# Shaping a nanobody against excinuclease ABC subunit C

This site on excinuclease ABC subunit C from Pseudomonadota posed a problem of mixed chemistry. Aromatic and aliphatic side chains lay among charged and polar ones on a largely helical surface, so a binder had to cover the greasy groups without stranding their neighbours away from water or a partner.

Target sequence, possibly a single domain of the protein: MWYVYFLKLSSGDIYVGSTNDLKRRFSLHRAGQVLSTKARLPVELKSYVAVETKEHARELEIYFKSGSGKAVALKRLVRTSKPAE

Starting nanobody: QWQLVESGGGLVQAGGSLRLSCTASGFTISTTSNGWYRQTAGNEREWVAFIFRFGYILYADSVKGRFTISRDNAKNTVYLQMNSLKPEDTAVYYCAANRIRGRRAKEYWGQGTPVTVSS

Predicted structure:
């Protein structure tokens, strides 16, 4: 199982990444071990999408990093809760 | 040259239905991810629905349960079926296609089709 995940950075920006081990990857971000995010700690895991393959995760990540895809992510996927959670 | 052409817009009464079509030329729609967006005067373009190349679908909360995105690969066309239309759905609707090239998504946009929902 692969995950495309969304972090809220201290700057307010949304970071998009993908991994097959979300718990470990998020711990690396929080510990300042990821170059792309260490200057904008603390980070908050806002949401993620689970997909079956690495290829699908790569396609989602690339799309959500684009201008149009970032807008989709902000409107649909960065919300931290589902109704009635 | 890659083109997207929207059609099916128009005037409809509240509670009515409308189907938008977006036909691709110069490329095969099934090799892209596709979306519908809308824009009202004085506002930023708003995402409505998106279908990924591999079939994963997302909707904005404001249209979920009322709108349906689909593709007909034989007709090289993406559809947006809009049911239970409300006056707040009035906008110019735009179709988009996204192709992954290396580490970037390349975007293509249609010119838009206006939809007016009267009360």
């Amino acid at each position: 199982m692969w995950y495309v995940y969304f972090l809220k950075l201290s700057s307010g920006d949304i970071y998009v990444g993908s991994t097959n081990d979300l718990k470990r990857r998020f711990s690396l971000h929080r510990a300042g071990q990821v170059l792309s995010t260490k200057a904008r700690l603390p980070v908050e895991l806002k949401s993620y999408v689970a997909v079956e393959t690495k290829e699908h995760a790569r396609e989602l990540e690339i799309y959500f990093k684009s201008g149009s895809g970032k807008a989709v992510a902000l409107k649909r996927l960065v919300r931290t809760s589902k109704p009635a959670e | 040259q890659w083109q997207l052409v929207e059609s099916g817009g128009g005037l409809v009464q509240a509670g009515g239905s409308l189907r938008l079509s977006c036909t691709a030329s110069g490329f095969t729609i099934s090799t892209t991810s596709n979306g519908w967006y809308r824009q009202t005067a004085g506002n930023e373009r708003e995402w409505v629905a998106f279908i990924f190349r591999f079939g994963y679908i997302l909707y904005a909360d404001s249209v979920k349960g009322r709108f349906t995105i689909s593709r007909d690969n034989a007709k090289n066309t993406v559809y947006l079926q809009m049911n239970s239309l409300k006056p707040e759905d009035t906008a110019v609707y735009y179709c988009a296609a996204n192709r992954i090239r290396g580490r970037r998504a390349k975007e293509y946009w249609g010119q838009g089709t206006p939809v007016t929902v009267s009360s």

Every structure and outcome here was computed, and none was tested by experiment. Numbering runs sequentially along each chain, not by an antibody scheme, and residues belong to the nanobody unless marked as the target's.

At the start, CDR2 laid F50, F52, F54, Y56 and L58 across a patch that included target V49, L60, Y63 and F64. CDR3 reached target I62, Y63 and S68, while framework W47 rested against target V72 and R76. Each variant was made from, and compared with, the best design so far, called the parent sequence.

## 1. Y59W and A105D

Combining Y59W in CDR2 with A105D in CDR3 gave a poorer predicted binder, which was set aside. Y59 had grazed target R76, and A105 had grazed target I62 and S66. The variant could not be placed reliably. A carboxylate beside isoleucine may have been costly, but so may the bulkier tryptophan.

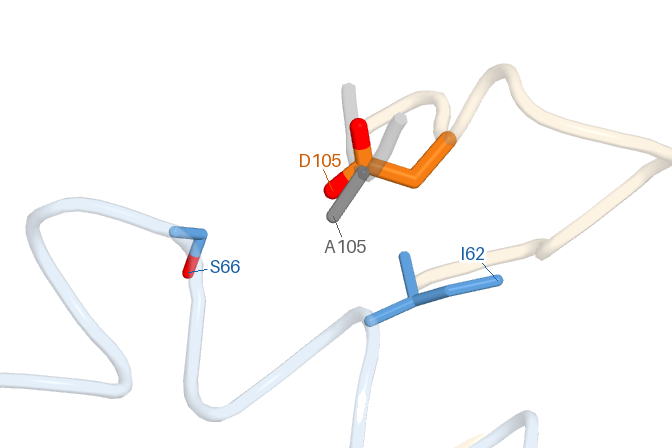
A105D beside target I62 and S66, with the old side chain gray, the new one orange and target residues blue. In every panel, a dashed line is a polar contact in that particular model; the text follows the consensus of the predictions, so the two can differ.

## 2. T31K and A105V

T31K in CDR1 and A105V in CDR3 left predicted binding about the same, so the parent sequence stayed. Position 31 made no lasting contact with either side chain. Valine packed against target I62 and S66, which alanine had only brushed, and I100 gained contact with target E59. The extra packing brought no evident net benefit.

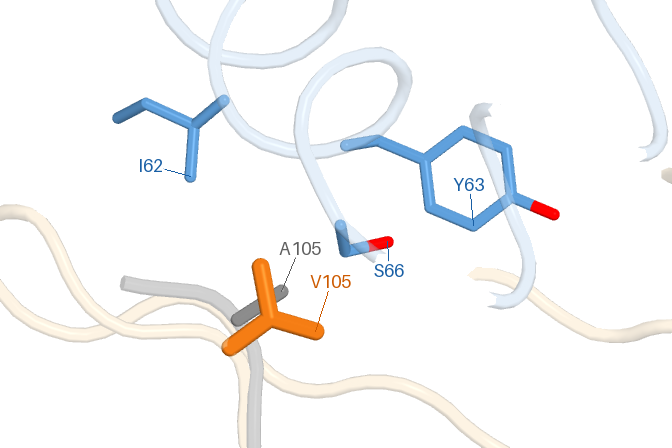
A105V with target I62, Y63 and S66.

## 3. F54T and A105K

The pair F54T and A105K was expected to hurt and was not kept. In CDR2, the F54 ring had covered target H56, E59 and L60, and no dependable model showed what replaced those contacts. Threonine offers much less surface, while lysine would bring charge near target I62, so either mutation could have contributed.

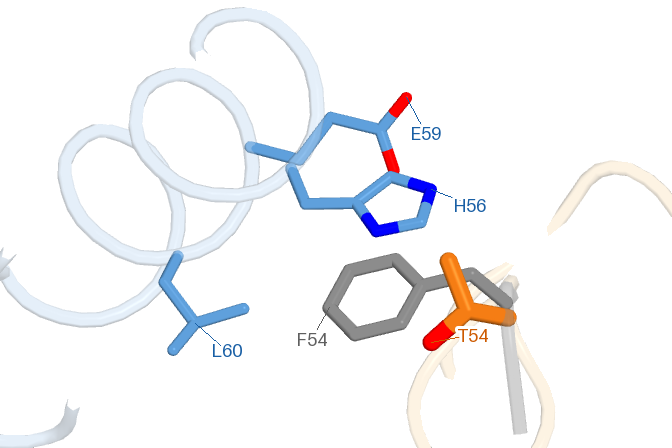
F54T with target H56, E59 and L60, the variant laid onto the earlier design's pose.

## 4. T28A and E107Q

With T28A in CDR1 and E107Q in CDR3, the nanobody was a poorer predicted binder, and the parent sequence stood. T28 had made no steady contact, whereas E107 had hydrogen-bonded to target S68. Glutamine can also make such a bond, and the variant's placement was uncertain, so the contacts did not explain the decline.

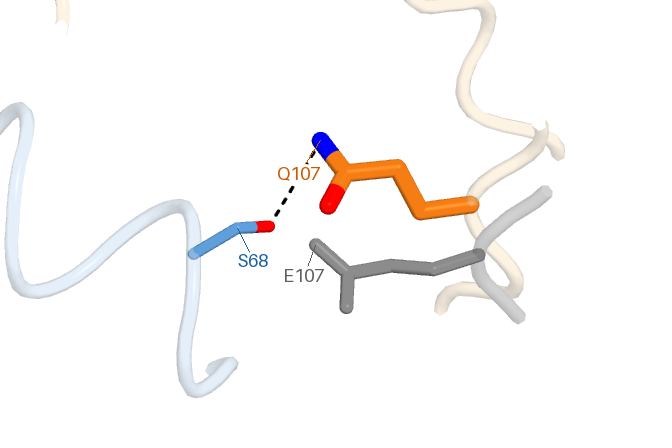
E107Q beside target S68.

## 5. R53T, Y56M and A105I

R53T and Y56M in CDR2, together with A105I in CDR3, produced a better predicted binder that became the parent sequence. R53 had formed a salt bridge with target E59. Threonine instead packed against that glutamate and hydrogen-bonded to it, including through the backbone. The flexible M56 kept tyrosine's contact with target V49 and also reached target L60, while I105 settled against target I62 and Y63.

Nearby, F52 and I100 gained contact with target E59 and F54 with target V51, although N98 left target Y63. A closer fit over the hydrophobic patch plausibly outweighed the lost salt bridge, but no single mutation could be credited.

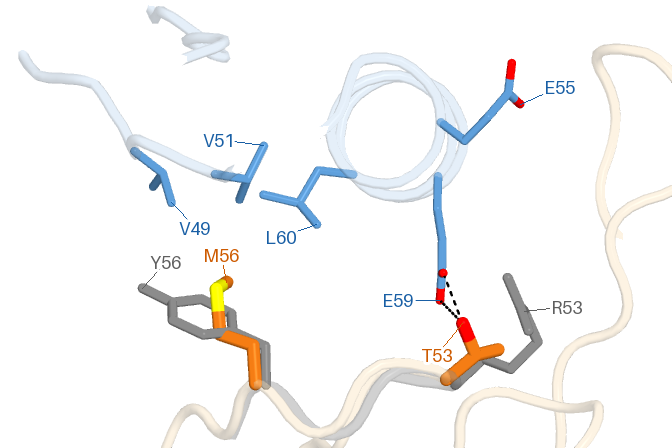
Y56M and R53T with target V49, V51, E55, E59 and L60.

## 6. T53Y, F54H and M56Y

The CDR2 mutations T53Y, F54H and M56Y were expected to hurt greatly and were discarded. The old residues had hydrogen-bonded to target E59 and packed across target V49, V51, H56 and L60. No trustworthy arrangement emerged for the variant. Tyrosine may have crowded position 53, and the more polar histidine may have suited the patch less well than phenylalanine.

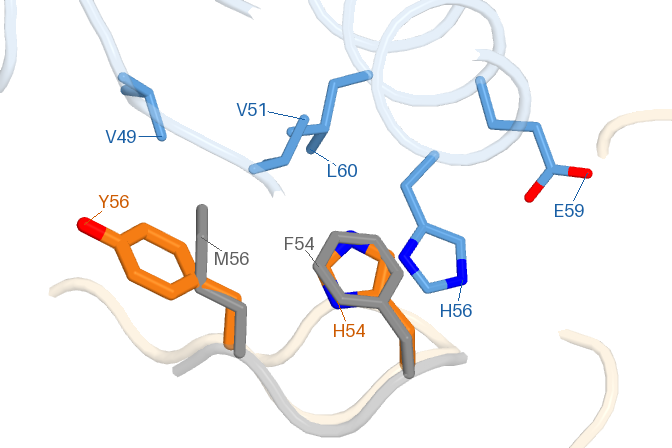
F54H and M56Y with target V49, V51, H56, E59 and L60.

## 7. F52L and E107G

F52L in CDR2 and E107G in CDR3 made a far poorer predicted binder, and neither was retained. F52 had lain against target E59, L60, Y63 and F64, and E107 had bonded to target S68. The new contacts could not be established. Leucine lacks the broad aromatic face and glycine has no side chain to accept a hydrogen bond, so both loops may have suffered.

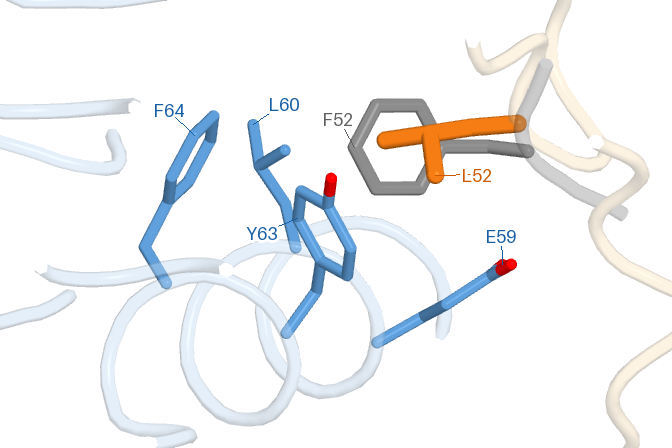
F52L among target E59, L60, Y63 and F64.

## 8. T31R, S33A and F50V

Together, T31R and S33A in CDR1 and F50V in CDR2 were expected to help, and all entered the parent sequence. R31, like threonine, found no steady partner. S33 had only skimmed target E59, whereas A33 packed against target Y63, and V50 preserved phenylalanine's contact with that ring.

N98 and I100 also gained contact with target Y63, and W47 with target K75. Smaller side chains may have let the loops close around the tyrosine, though the mutations were not tested separately.

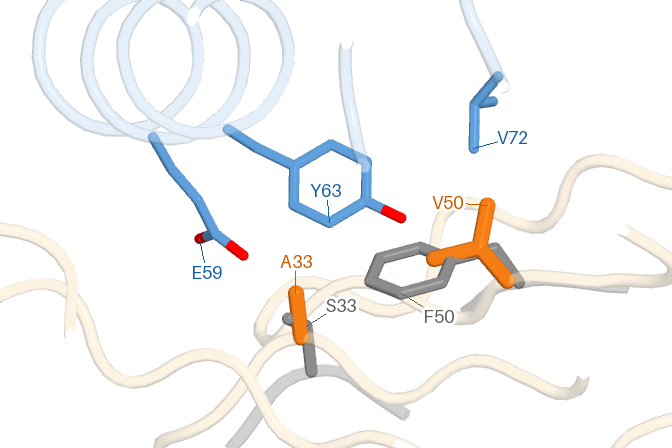
F50V and S33A with target E59, Y63 and V72.

## 9. I100L and R103G

The CDR3 variant carrying I100L and R103G was a poorer predicted binder and went no further. Leucine kept contact with target E59 and I62 but lost target Y63. R103 had packed against target I62 and formed a salt bridge with target E61, despite lying near the positive target R58 and K65. Glycine merely brushed target I62. V50 also lost target Y63 and W47 lost target K75, suggesting that looser packing outweighed any relief of repulsion.

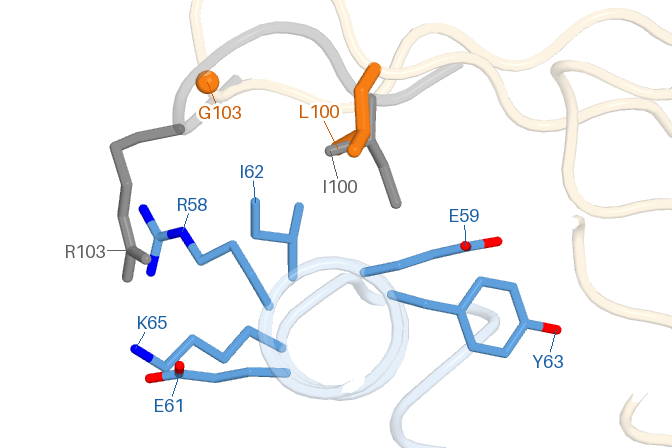
I100L and R103G with target R58, E59, E61, I62, Y63 and K65.

## 10. F52P and R103Q

Introducing F52P and R103Q was expected to hurt severely, so the parent sequence was unchanged. The mutations removed the ring lying against target L60, Y63 and F64 and the charge paired with target E61. Proline might also have distorted CDR2, but the complex was too uncertain to show this.

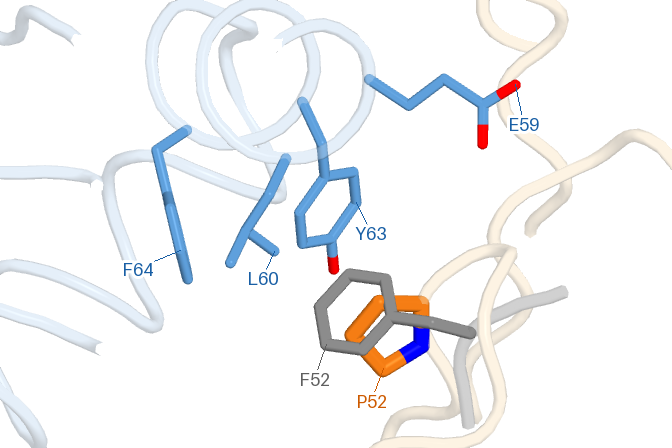
F52P with target E59, L60, Y63 and F64.

## 11. F52N, G102D and I105A

F52N in CDR2, with G102D and I105A in CDR3, yielded a poorer predicted binder and was dropped. N52 hydrogen-bonded to target H56 in place of phenylalanine's broad packing. D102 lost glycine's faint contact with target R58 and I62, and A105 only grazed target I62 and S66, no longer reaching target Y63.

Other contacts shifted: N98 gained a hydrogen bond to target S66, but Y37 lost its bond to target Y63 and T53 its backbone bond to target E59. The new polar contacts apparently did not repay the lost hydrophobic cover.

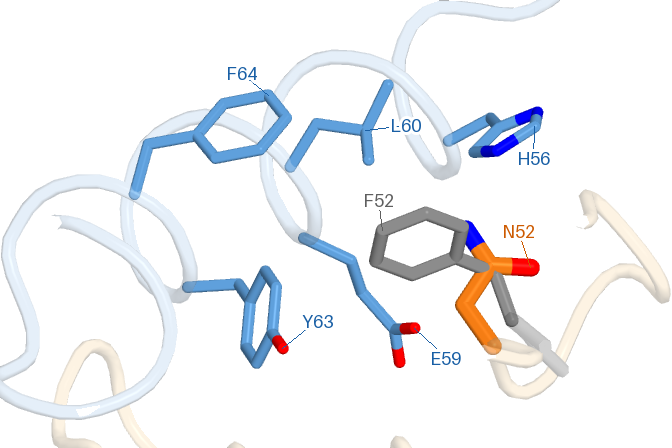
F52N with target H56, E59, L60, Y63 and F64.

## 12. T53N and E107L

T53N and E107L were jointly expected to hurt, and neither was carried forward. Asparagine still hydrogen-bonded to target E59 but lacked threonine's backbone bond and packing. Leucine, whose side chain cannot hydrogen-bond, made only glancing contact with target S68. Y37 and V50 also lost their interactions with target Y63, and F52 with target E59, so the disturbance seemed to spread beyond the mutated positions.

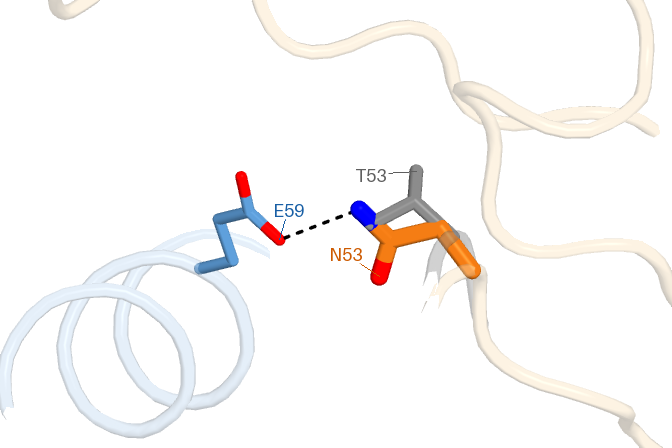
T53N beside target E59.

## 13. Y59F, N98P and E107D

Y59F in CDR2 plus N98P and E107D in CDR3 gave a poorer predicted binder, leaving the parent sequence in place. D107 packed against target S68 and bonded to both its side chain and its backbone, while P98 stayed on target Y63. However, position 59 lost its backbone hydrogen bond to target R76, I100 lost target E59 and Y63, and W47 lost target K75. Proline may have reshaped CDR3, with the losses outweighing the local gain at position 107.

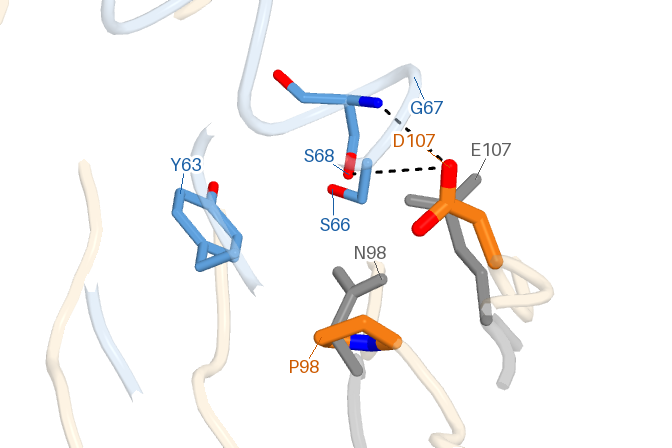
E107D and N98P with target Y63, S66, G67 and S68.

## 14. V50F, N98D and R101V

The reversion V50F, combined with N98D and R101V in CDR3, was expected to hurt greatly and was rejected. Positions 50 and 98 still touched target Y63, D98 added a salt bridge to target K70, and position 101 remained without a steady partner. In the framework, Y37 lost its hydrogen bond to target Y63, while target K75 lost a salt bridge with E46 and packing with W47. The larger ring or the new charge pair may have shifted the nanobody's seating.

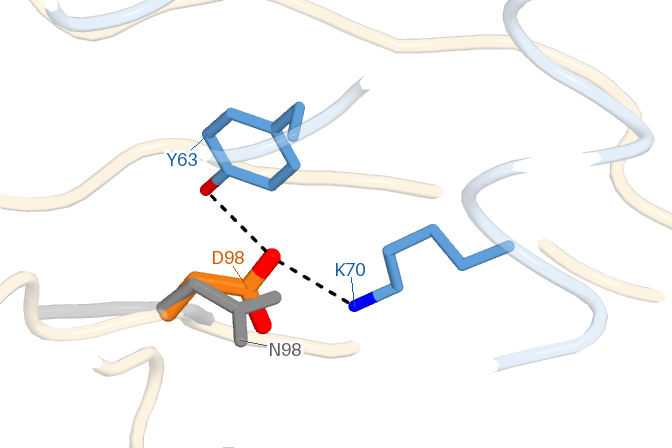
N98D with target Y63 and K70, the old binder laid onto the new pose.

## 15. F54H and N98I

With F54H and N98I, the nanobody was a much poorer predicted binder, and the pair was not adopted. F54 had covered target V51, H56, E59 and L60, and N98 had touched target Y63. No reliable complex was obtained. This second decline involving H54 suggested a preference for phenylalanine, although other mutations accompanied it both times.

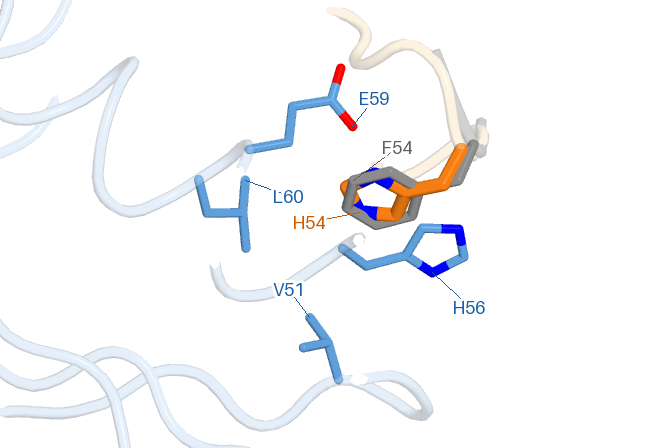
F54H with target V51, H56, E59 and L60.

## 16. N98R, G102D and R103N

Changing CDR3 through N98R, G102D and R103N made a far poorer predicted binder, so the parent sequence remained. R98 kept contact with target Y63 and added a hydrogen bond to target S68, while D102 had no steady partner. N103 bonded to target R58 but gave up arginine's salt bridge with target E61 and packing against target I62. I105 also left target Y63. These losses may have mattered, though they did not clearly account for so large a decline.

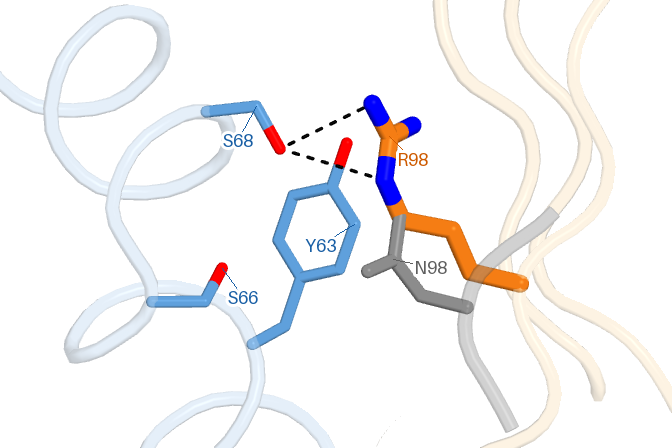
N98R with target Y63, S66 and S68.

## 17. T32V and E107Q

T32V in CDR1 and E107Q in CDR3 were expected to help, and both were kept. Position 32 made no steady contact before or after, and glutamine preserved the hydrogen bond to target S68. L58 gained packing against target F64, whereas A33 and Y37 lost their interactions with target Y63, and W47 lost target K75.

The contacts offered no clear reason for the improvement. E107Q had also appeared in variant 4, a poorer predicted binder, so the accompanying mutation or the changed background probably mattered.

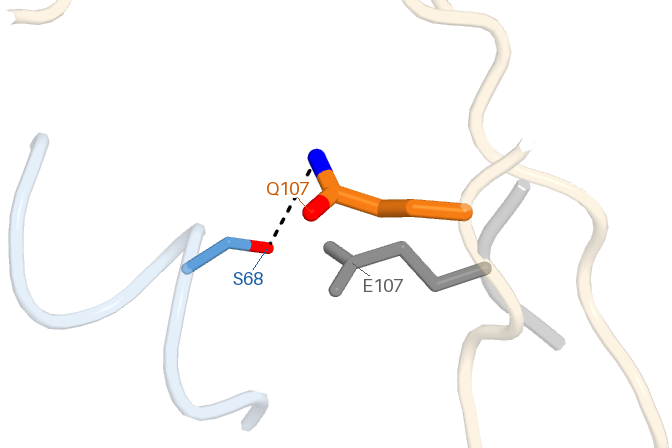
E107Q next to target S68.

## The final design

Variant 17 was the best design overall, a far better predicted binder than the start, with a confidently modelled interface. It carried T31R, T32V, S33A, F50V, R53T, Y56M, A105I and E107Q.

Final sequence: QWQLVESGGGLVQAGGSLRLSCTASGFTISRVANGWYRQTAGNEREWVAVIFTFGMILYADSVKGRFTISRDNAKNTVYLQMNSLKPEDTAVYYCAANRIRGRRIKQYWGQGTPVTVSS

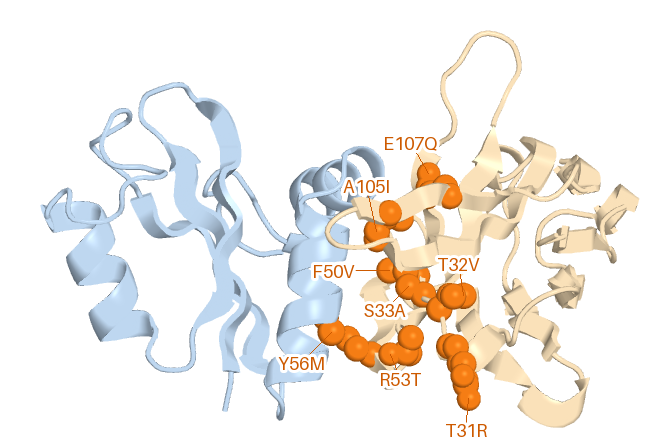
The whole final complex, with the target pale blue, the binder pale orange and side chains that differ from the start as orange spheres.

## What this target wanted from a binder

The predictions favored a hydrophobic core supplied by CDR2. Aromatic F52 lay against target L60 and Y63, aromatic F54 against target V51, H56 and L60, and the nonpolar M56 and L58 extended the cover to target V49, F64 and L77. A small polar T53 both packed against and hydrogen-bonded to target E59. Compact residues at positions 33 and 50 were favored as part of a group.

In CDR3, the favored design placed branched hydrophobic I100 and I105 against target I62, N98 against target Y63, and a hydrogen-bonding side chain at position 107, not necessarily charged, against target S68. W47 against target V72 and R76, the Y59 backbone bond to target R76 and the D61 salt bridge with target R79 completed the interface.

The predictions disfavored variants that replaced F52 or F54, put charge at position 105, removed side-chain hydrogen bonding at position 107, or replaced N98 or R103, although R103 made no steady contact in the final model. Because mutations always came in groups, these preferences remained inferences. Most broadly, the predictions favored preserving the packing around target L60, I62 and Y63 over gaining an extra hydrogen bond or salt bridge at its expense.